Nanobody replacements against a two-domain glycosyltransferase

The target is a two-domain glycosyltransferase from Gammaproteobacteria, possibly just one domain of it: MSNRLSVVMIAKNAADLLPDCLGSVSWADEIIVLDSGSTDNTVELARGLGAQVYTHTDWRGYGIQRQRAQDYATGDWVFDDRYR

The starting binder is a 125-residue nanobody: QVQLVESGGGVVQTGDSLMLSCTVSGHTSSIFAYGWFRQTPRKQREFVAAINREYGYTIYGNSVKGRFTVSRDNAKNMVYLRMNSLKPEDTAVYFCAVKLSSQALVQRRDRYDYWGQGTQVTVSS

In silico complex, binder last:
């Protein structure tokens, strides 16, 4: 019997950092990236590497953005991965 | 239905370069990403590199980063792995693989749908 693991993260204009960040969580069954309104290729890059990306540009603080990201997760366990 | 055939393996010396090719045929329009993996007799298949088919974004395993380059030619349905600065620890059977689903990261070996038979690379010290 296996438990599915989801990693969630918030991102904006993070194209330079995402390959390394995603590589560090490659063990996860599902990766959710909540995009806060990127203007670089963050969304396209994240999707192209196998993350599921959802966009919410109406910023109401980090807590709300984290909750939005977590609400998309379908795993039995959810990691909230913070990166710069 | 997708079929993959690797080529370009062989015996080389430490420090040499080698380029592997993978010919992909069948229903190629649904492919999300291509991956290269390698296998030694005592270990599970190790992730080497992947490339997104549509946009060409790449990611590399830590042991090969900076030395290996993955590329693809969508018009020819070819995938390549250029291996520079080869070391004896790069000795393995190298497999190309196709991932159809856009879910799960391209490093996840268990999420690839079709695999080639592999090509042997042997690096002499």
């Amino acid at each position: 019997m296996s438990n599915r693991l989801s990693v969630v993260m918030i991102a904006k204009n993070a194209a330079d950092l995402l390959p390394d960040c995603l590589g560090s969580v490659s063990w996860a069954d599902e990766i959710i990236v909540l995009d806060s309104g990127s203007t670089d290729n963050t969304v396209e890059l994240a999707r192209g590497l196998g993350a599921q990306v959802y966009t919410h540009t109406d910023w109401r603080g980090y807590g709300i953005q984290r909750q939005r990201a977590q609400d998309y997760a379908t795993g039995d366990w959810v990691f909230d991965d913070r990166y710069r | 239905q997708v079929q993959l055939v690797e080529s370009g393996g062989g015996v080389v010396q430490t420090g040499d370069s080698l380029m592997l090719s993978c010919t992909v045929s069948g229903h190629t329009s649904s492919i999300f990403a291509y991956g290269w993996f390698r296998q030694t007799p005592r270990k599970q298949r190790e992730f080497v590199a992947a490339i997104n088919r549509e946009y060409g974004y790449t990611i590399y395993g830590n042991s090969v980063k900076g030395r290996f380059t993955v590329s693809r030619d969508n018009a020819k349905n070819m995938v390549y792995l250029r291996m520079n600065s080869l070391k004896p620890e790069d000795t393995a059977v190298y497999f190309c693989a196709v991932k159809l689903s856009s879910q799960a990261l391209v490093q996840r070996r268990d999420r690839y749908d079709y695999w080639g038979q592999g090509t042997q690379v042997t690096v002499s010290s």

The site on the target includes helical residues within P19–V25 and E44–L49, the loop S26–D29, loop residues N41 and G50, and strand residues I31 and Q52. Numbering runs sequentially along each chain and follows no antibody scheme. Nothing here is measured; structures and outcomes are all computed. Each round alters the baseline, the best design so far.

Round 1 is Y55G/K99R/Q103P/R108L. Binder Y55 rests on target E44, Q103 hydrogen-bonds to Q52, and R108 bonds to the A28 backbone and pairs with D29; K99 has no steady partner. The thing to know about this set is that it greatly weakens the predicted interaction. No reliable pose emerges, plausibly because proline and leucine cannot supply the polar bonds they replace.

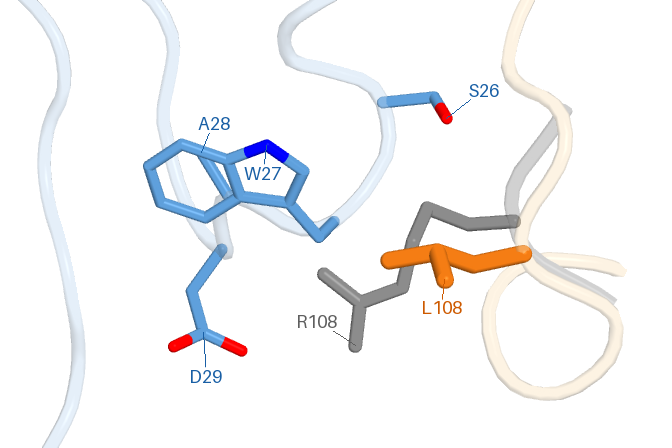
R108L on the baseline pose near S26–D29, with the old side chain gray, the new one orange and target residues blue. Here and below, any dashes link polar atoms that lie close in one sampled model; some don't hold up in repeat predictions, and the text doesn't count them.

Round 2 is F32I/Y55V/T58S/L105G. Binder F32 lies on target G48 and G50, Y55 meets E44, T58 grazes L49, and L105 sits among L22, V25, S26, I31 and G50. According to the prediction, these replacements make the binder far worse at holding the target. Its placement is uncertain, but glycine would leave that largely hydrophobic pocket empty.

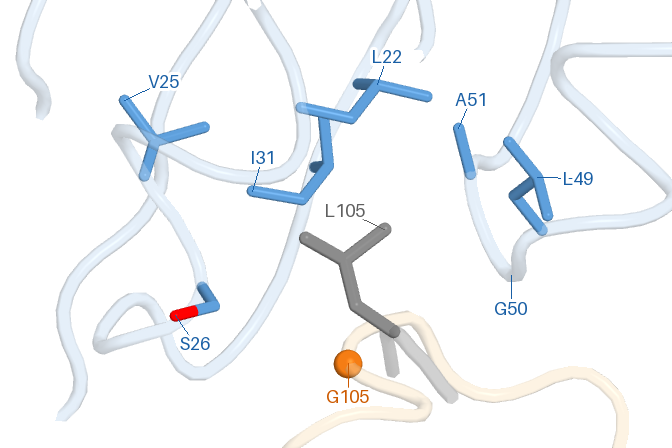
L105G on the baseline pose, with target L22, V25 and I31.

In round 3 the binder is changed by N52D/Y55K. Its N52 hydrogen-bonds to the target's G48 backbone, while Y55 lies against E44. What follows for predicted binding is severe impairment, with no dependable pose. Aspartate lacks asparagine's hydrogen-bond donor, and any attraction between lysine and E44 apparently fails to compensate.

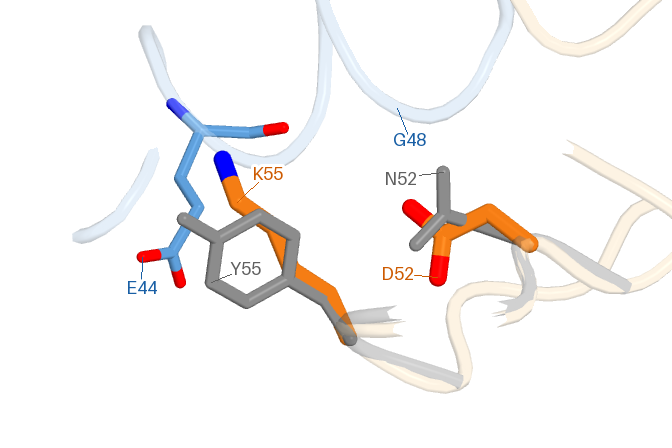
N52D/Y55K on the baseline pose, with target E44 and G48.

Round 4, N52L/Q107N, replaces the binder's amide at target G48 and its glutamine against S26. The variant's modelled grip is much looser than before. The new contacts are unresolved, though leucine cannot make the side-chain bond to G48 and asparagine may fall short of S26.

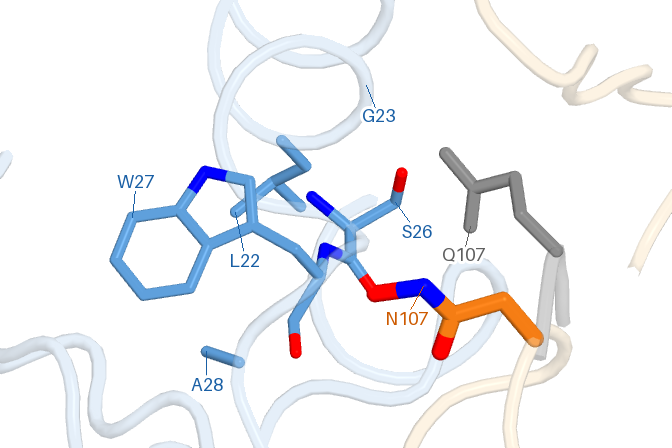
Q107N beside target L22, G23 and S26.

Round 5 is F32S/T58V/L105A/R111S. Binder F32 covers target G48 and G50, L105 fills the pocket, and T58 and R111 brush L49 and D29 respectively. Engineered into the baseline, these replacements greatly loosen computed binding. No clear pose remains, and the loss of hydrophobic bulk at 32 and 105 is a likely cause.

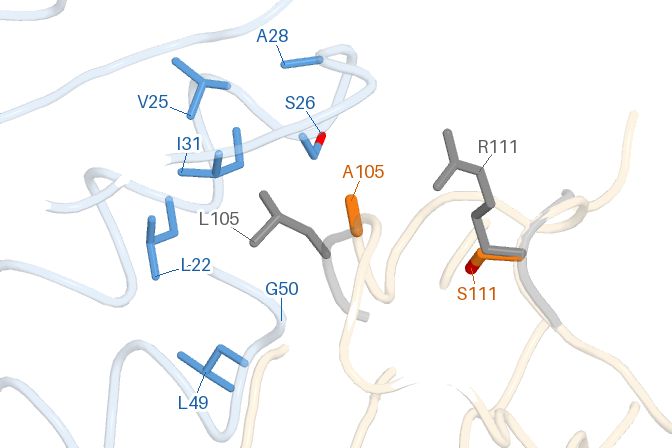
L105A/R111S on the baseline pose, with target L22, V25, A28 and I31.

Round 6 is S102D/R108T. Binder S102 skims target G50, and R108 holds A28 and D29. The variant is expected to bind less tightly than the baseline. Its pose is uncertain, but removing a positive charge and adding a negative one probably suits the area around D29 poorly.

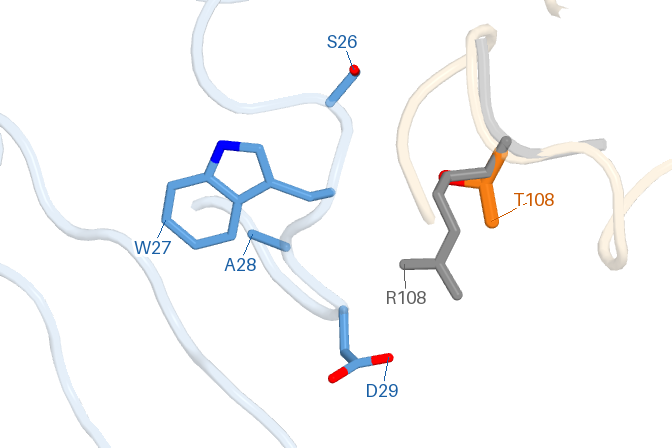
R108T beside the target's S26–D29 loop.

Round 7 is L105M/V106I. Binder L105 occupies the pocket, and V106 lies on target L49, the two backbones hydrogen-bonded. The thing to know about this pair is that it strengthens the predicted interaction, so it becomes the baseline. M105 trades V25 for L49, I106 keeps valine's contacts, and binder I59 loses its packing against L49. Both new side chains are hydrophobic and may fit the surface better, though their effects cannot be separated.

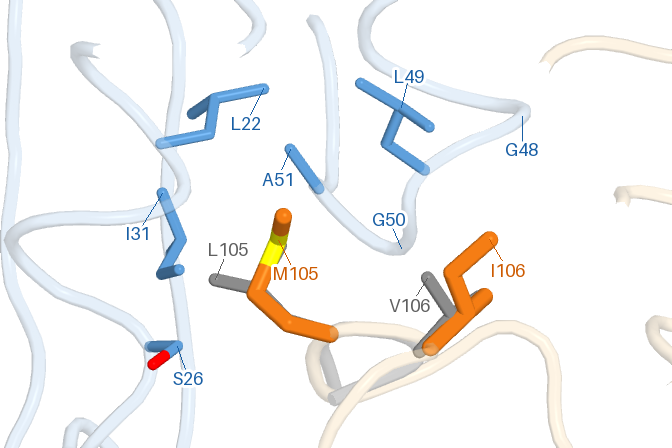
L105M/V106I with target L22, S26, I31 and L49.

Round 8 is T58M/M105N. Binder T58 hardly reaches target L49, whereas M105 touches L22, S26, I31, L49 and G50. According to the prediction, the pair makes the binder much worse at holding the target. M58 only grazes P19 and L49. N105 bonds to the L22 backbone but packs against I31 alone, and binder S102 loses a backbone bond to Q52. A polar bond seems a poor exchange for hydrophobic packing here.

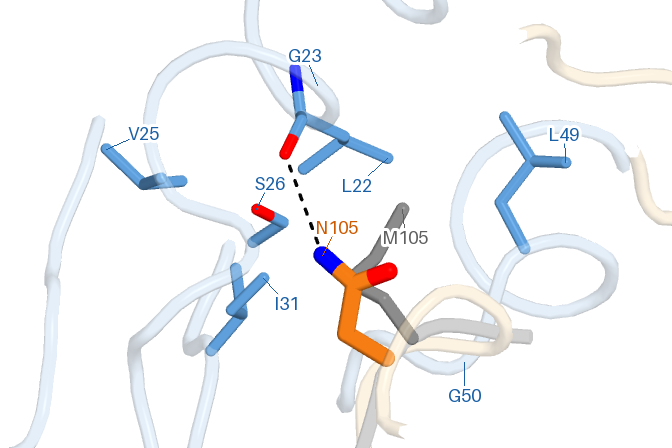
M105N with target L22, V25 and I31.

In round 9 the binder is changed by Y55R/R111P. Its Y55 rests on target E44, and in this baseline R111 forms a salt bridge with D29. What follows for modelled binding is heavy impairment, without a credible pose. Arginine may be a poor substitute for the ring, and proline may distort CDR3 besides removing a charge.

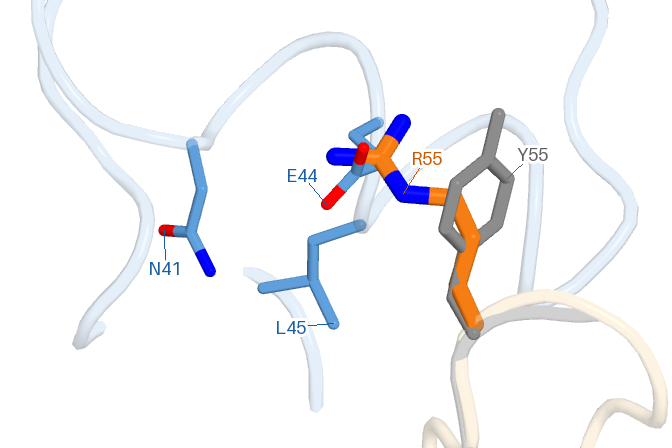
Y55R on the baseline pose, with target N41, E44 and L45.

Round 10 is T58I/I106D. Both binder positions face target L49, T58 lightly and I106 through packing and a backbone bond. The variant's predicted grip is far looser than before. It finds no settled position, probably because burying aspartate against leucine is costly.

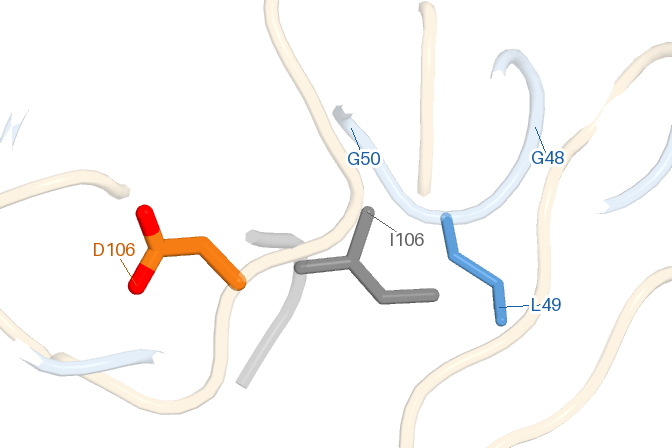
I106D on the baseline pose, with target G48, L49 and G50.

Round 11 is I59V/S102N/A104G/R111K. Binder I59 brushes target P19, the S102 and A104 backbones bond to Q52 and G50 respectively, and R111 pairs with D29. Engineered into the baseline, the set tightens predicted binding and is carried forward. V59 meets L49, both backbone bonds persist, and K111 only skims D29. Binder Q103 gains a hydrogen bond to E30, and R108 one to the S26 backbone. CDR3 may settle more favorably, but no single replacement can be credited.

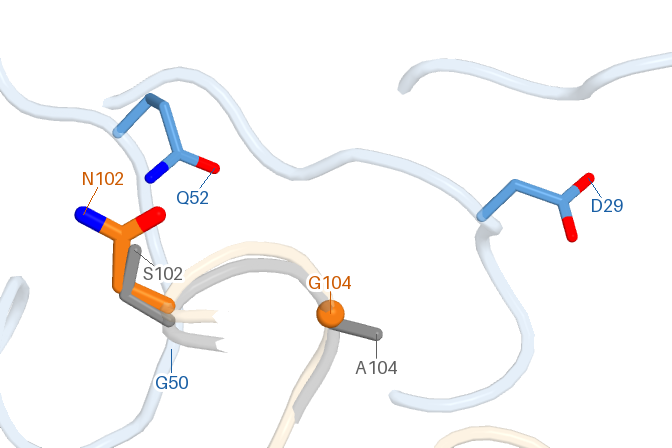
S102N/A104G with target D29, G50 and Q52.

Round 12 is F32Y/N52F. Binder F32 covers target G48 and G50, and N52 bonds to G48. By the prediction, this variant should bind far less tightly than the baseline. No trustworthy pose results; the larger side chains may crowd the target backbone, and phenylalanine gives up the hydrogen bond.

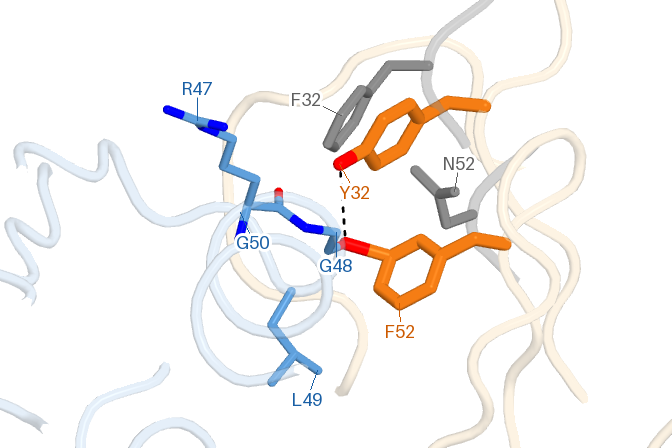
F32Y/N52F beside target R47–G50.

Round 13 is N52L/G104N. Binder N52 bonds to target G48, and G104 pairs backbone to backbone with G50. The thing to know about these replacements is that they sharply weaken the computed interaction. The pose is unresolved. Leucine again removes the amide, and asparagine may be too large at 104, where alanine and glycine both fit.

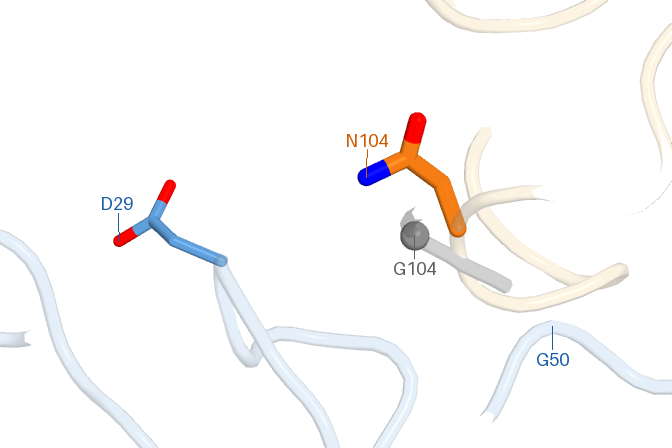
G104N with target D29 and G50.

Round 14 is V59M/M105L. Binder V59 touches target L49, and M105 spans the pocket from L22 to G50. According to the prediction, the pair makes the binder better at holding the target, and both are kept. M59 reaches P19, G23 and L49, while L105 sits against L22, V25 and I31. Binder K65 regains a salt bridge with D20, Q107 bonds to S26 and the L22 backbone, and Q103 loses its E30 bond. Methionine's reach across the helices may explain the gain; leucine's return does not show it to be better by itself.

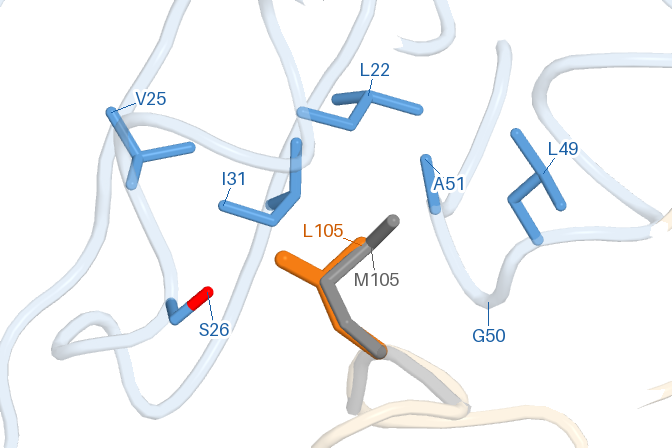
M105L with target L22, V25 and I31.

In round 15 the binder is changed by N52Q/Y55W, at its contacts with target G48 and E44. What follows for predicted binding is impairment. Both new residues touch the same partners, but the hydrogen bond to G48 is gone, suggesting that the amide's exact reach matters.

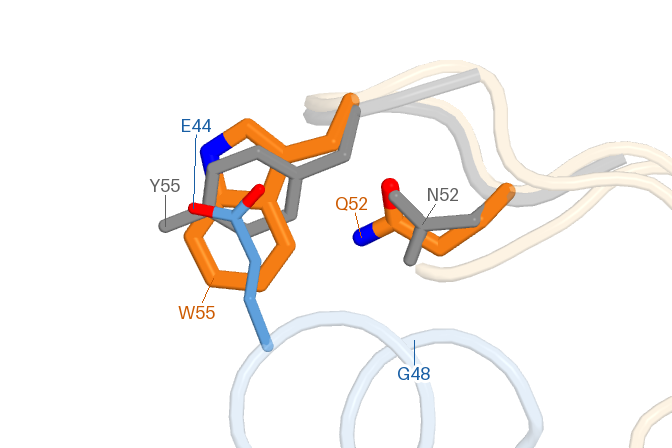
N52Q/Y55W with target E44 and G48.

Round 16 is F32D/L105E. Binder F32 lies over target G48 and G50, and L105 against L22, V25 and I31. The variant's computed grip is much looser than before, with no convincing pose. Both replacements put a charge where a nonpolar side chain packed, which probably carries a steep desolvation cost.

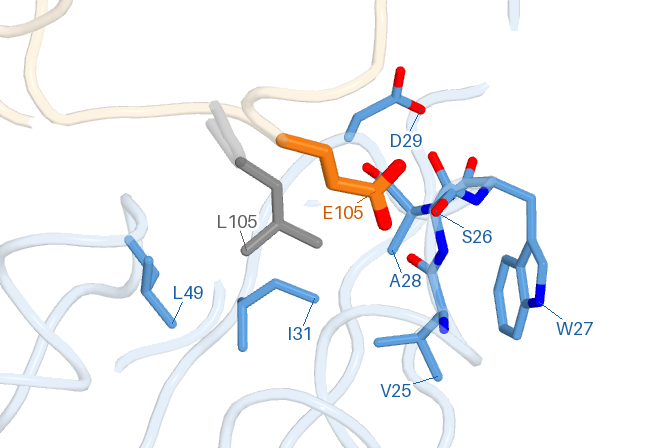
L105E on the baseline pose, with target V25, D29 and I31.

The best design comes from round 14 and is predicted to bind far better than the start. It carries I59M/S102N/A104G/V106I/R111K: QVQLVESGGGVVQTGDSLMLSCTVSGHTSSIFAYGWFRQTPRKQREFVAAINREYGYTMYGNSVKGRFTVSRDNAKNMVYLRMNSLKPEDTAVYFCAVKLSNQGLIQRRDKYDYWGQGTQVTVSS

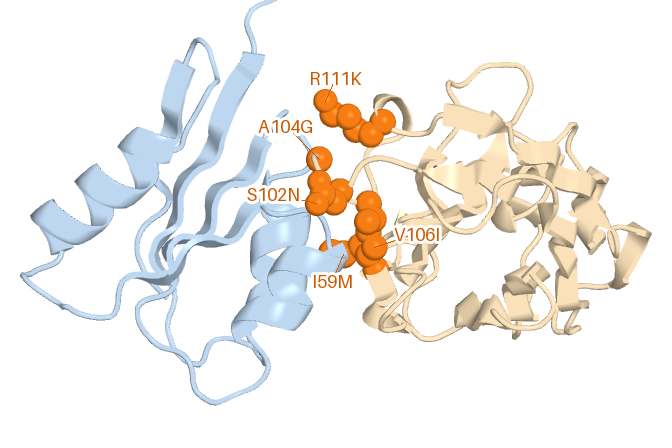
The final complex, with the target pale blue, the binder pale orange and side chains that differ from the start as orange spheres.

Because replacements always come in groups, the preferences at single positions are inferences. In CDR3, the predictions favor leucine or methionine at binder position 105 for the target's L22/I31 pocket, isoleucine or valine at 106 against L49, and a small residue at 104, with backbone bonds to L49 and G50. Beside these, binder Q107 and R108 supply polar bonds to the target's S26–D29 loop.

Elsewhere on the binder, they favor F32 over the target's G48 and G50, N52 for its bond to G48, Y55 and Y57 against E44, a long hydrophobic side chain at 59, and K65 opposite D20. They disfavor tiny or polar residues at 105, acids at the hydrophobic contacts, loss of the arginine at 108, and every tested set that replaces F32, N52 or Y55.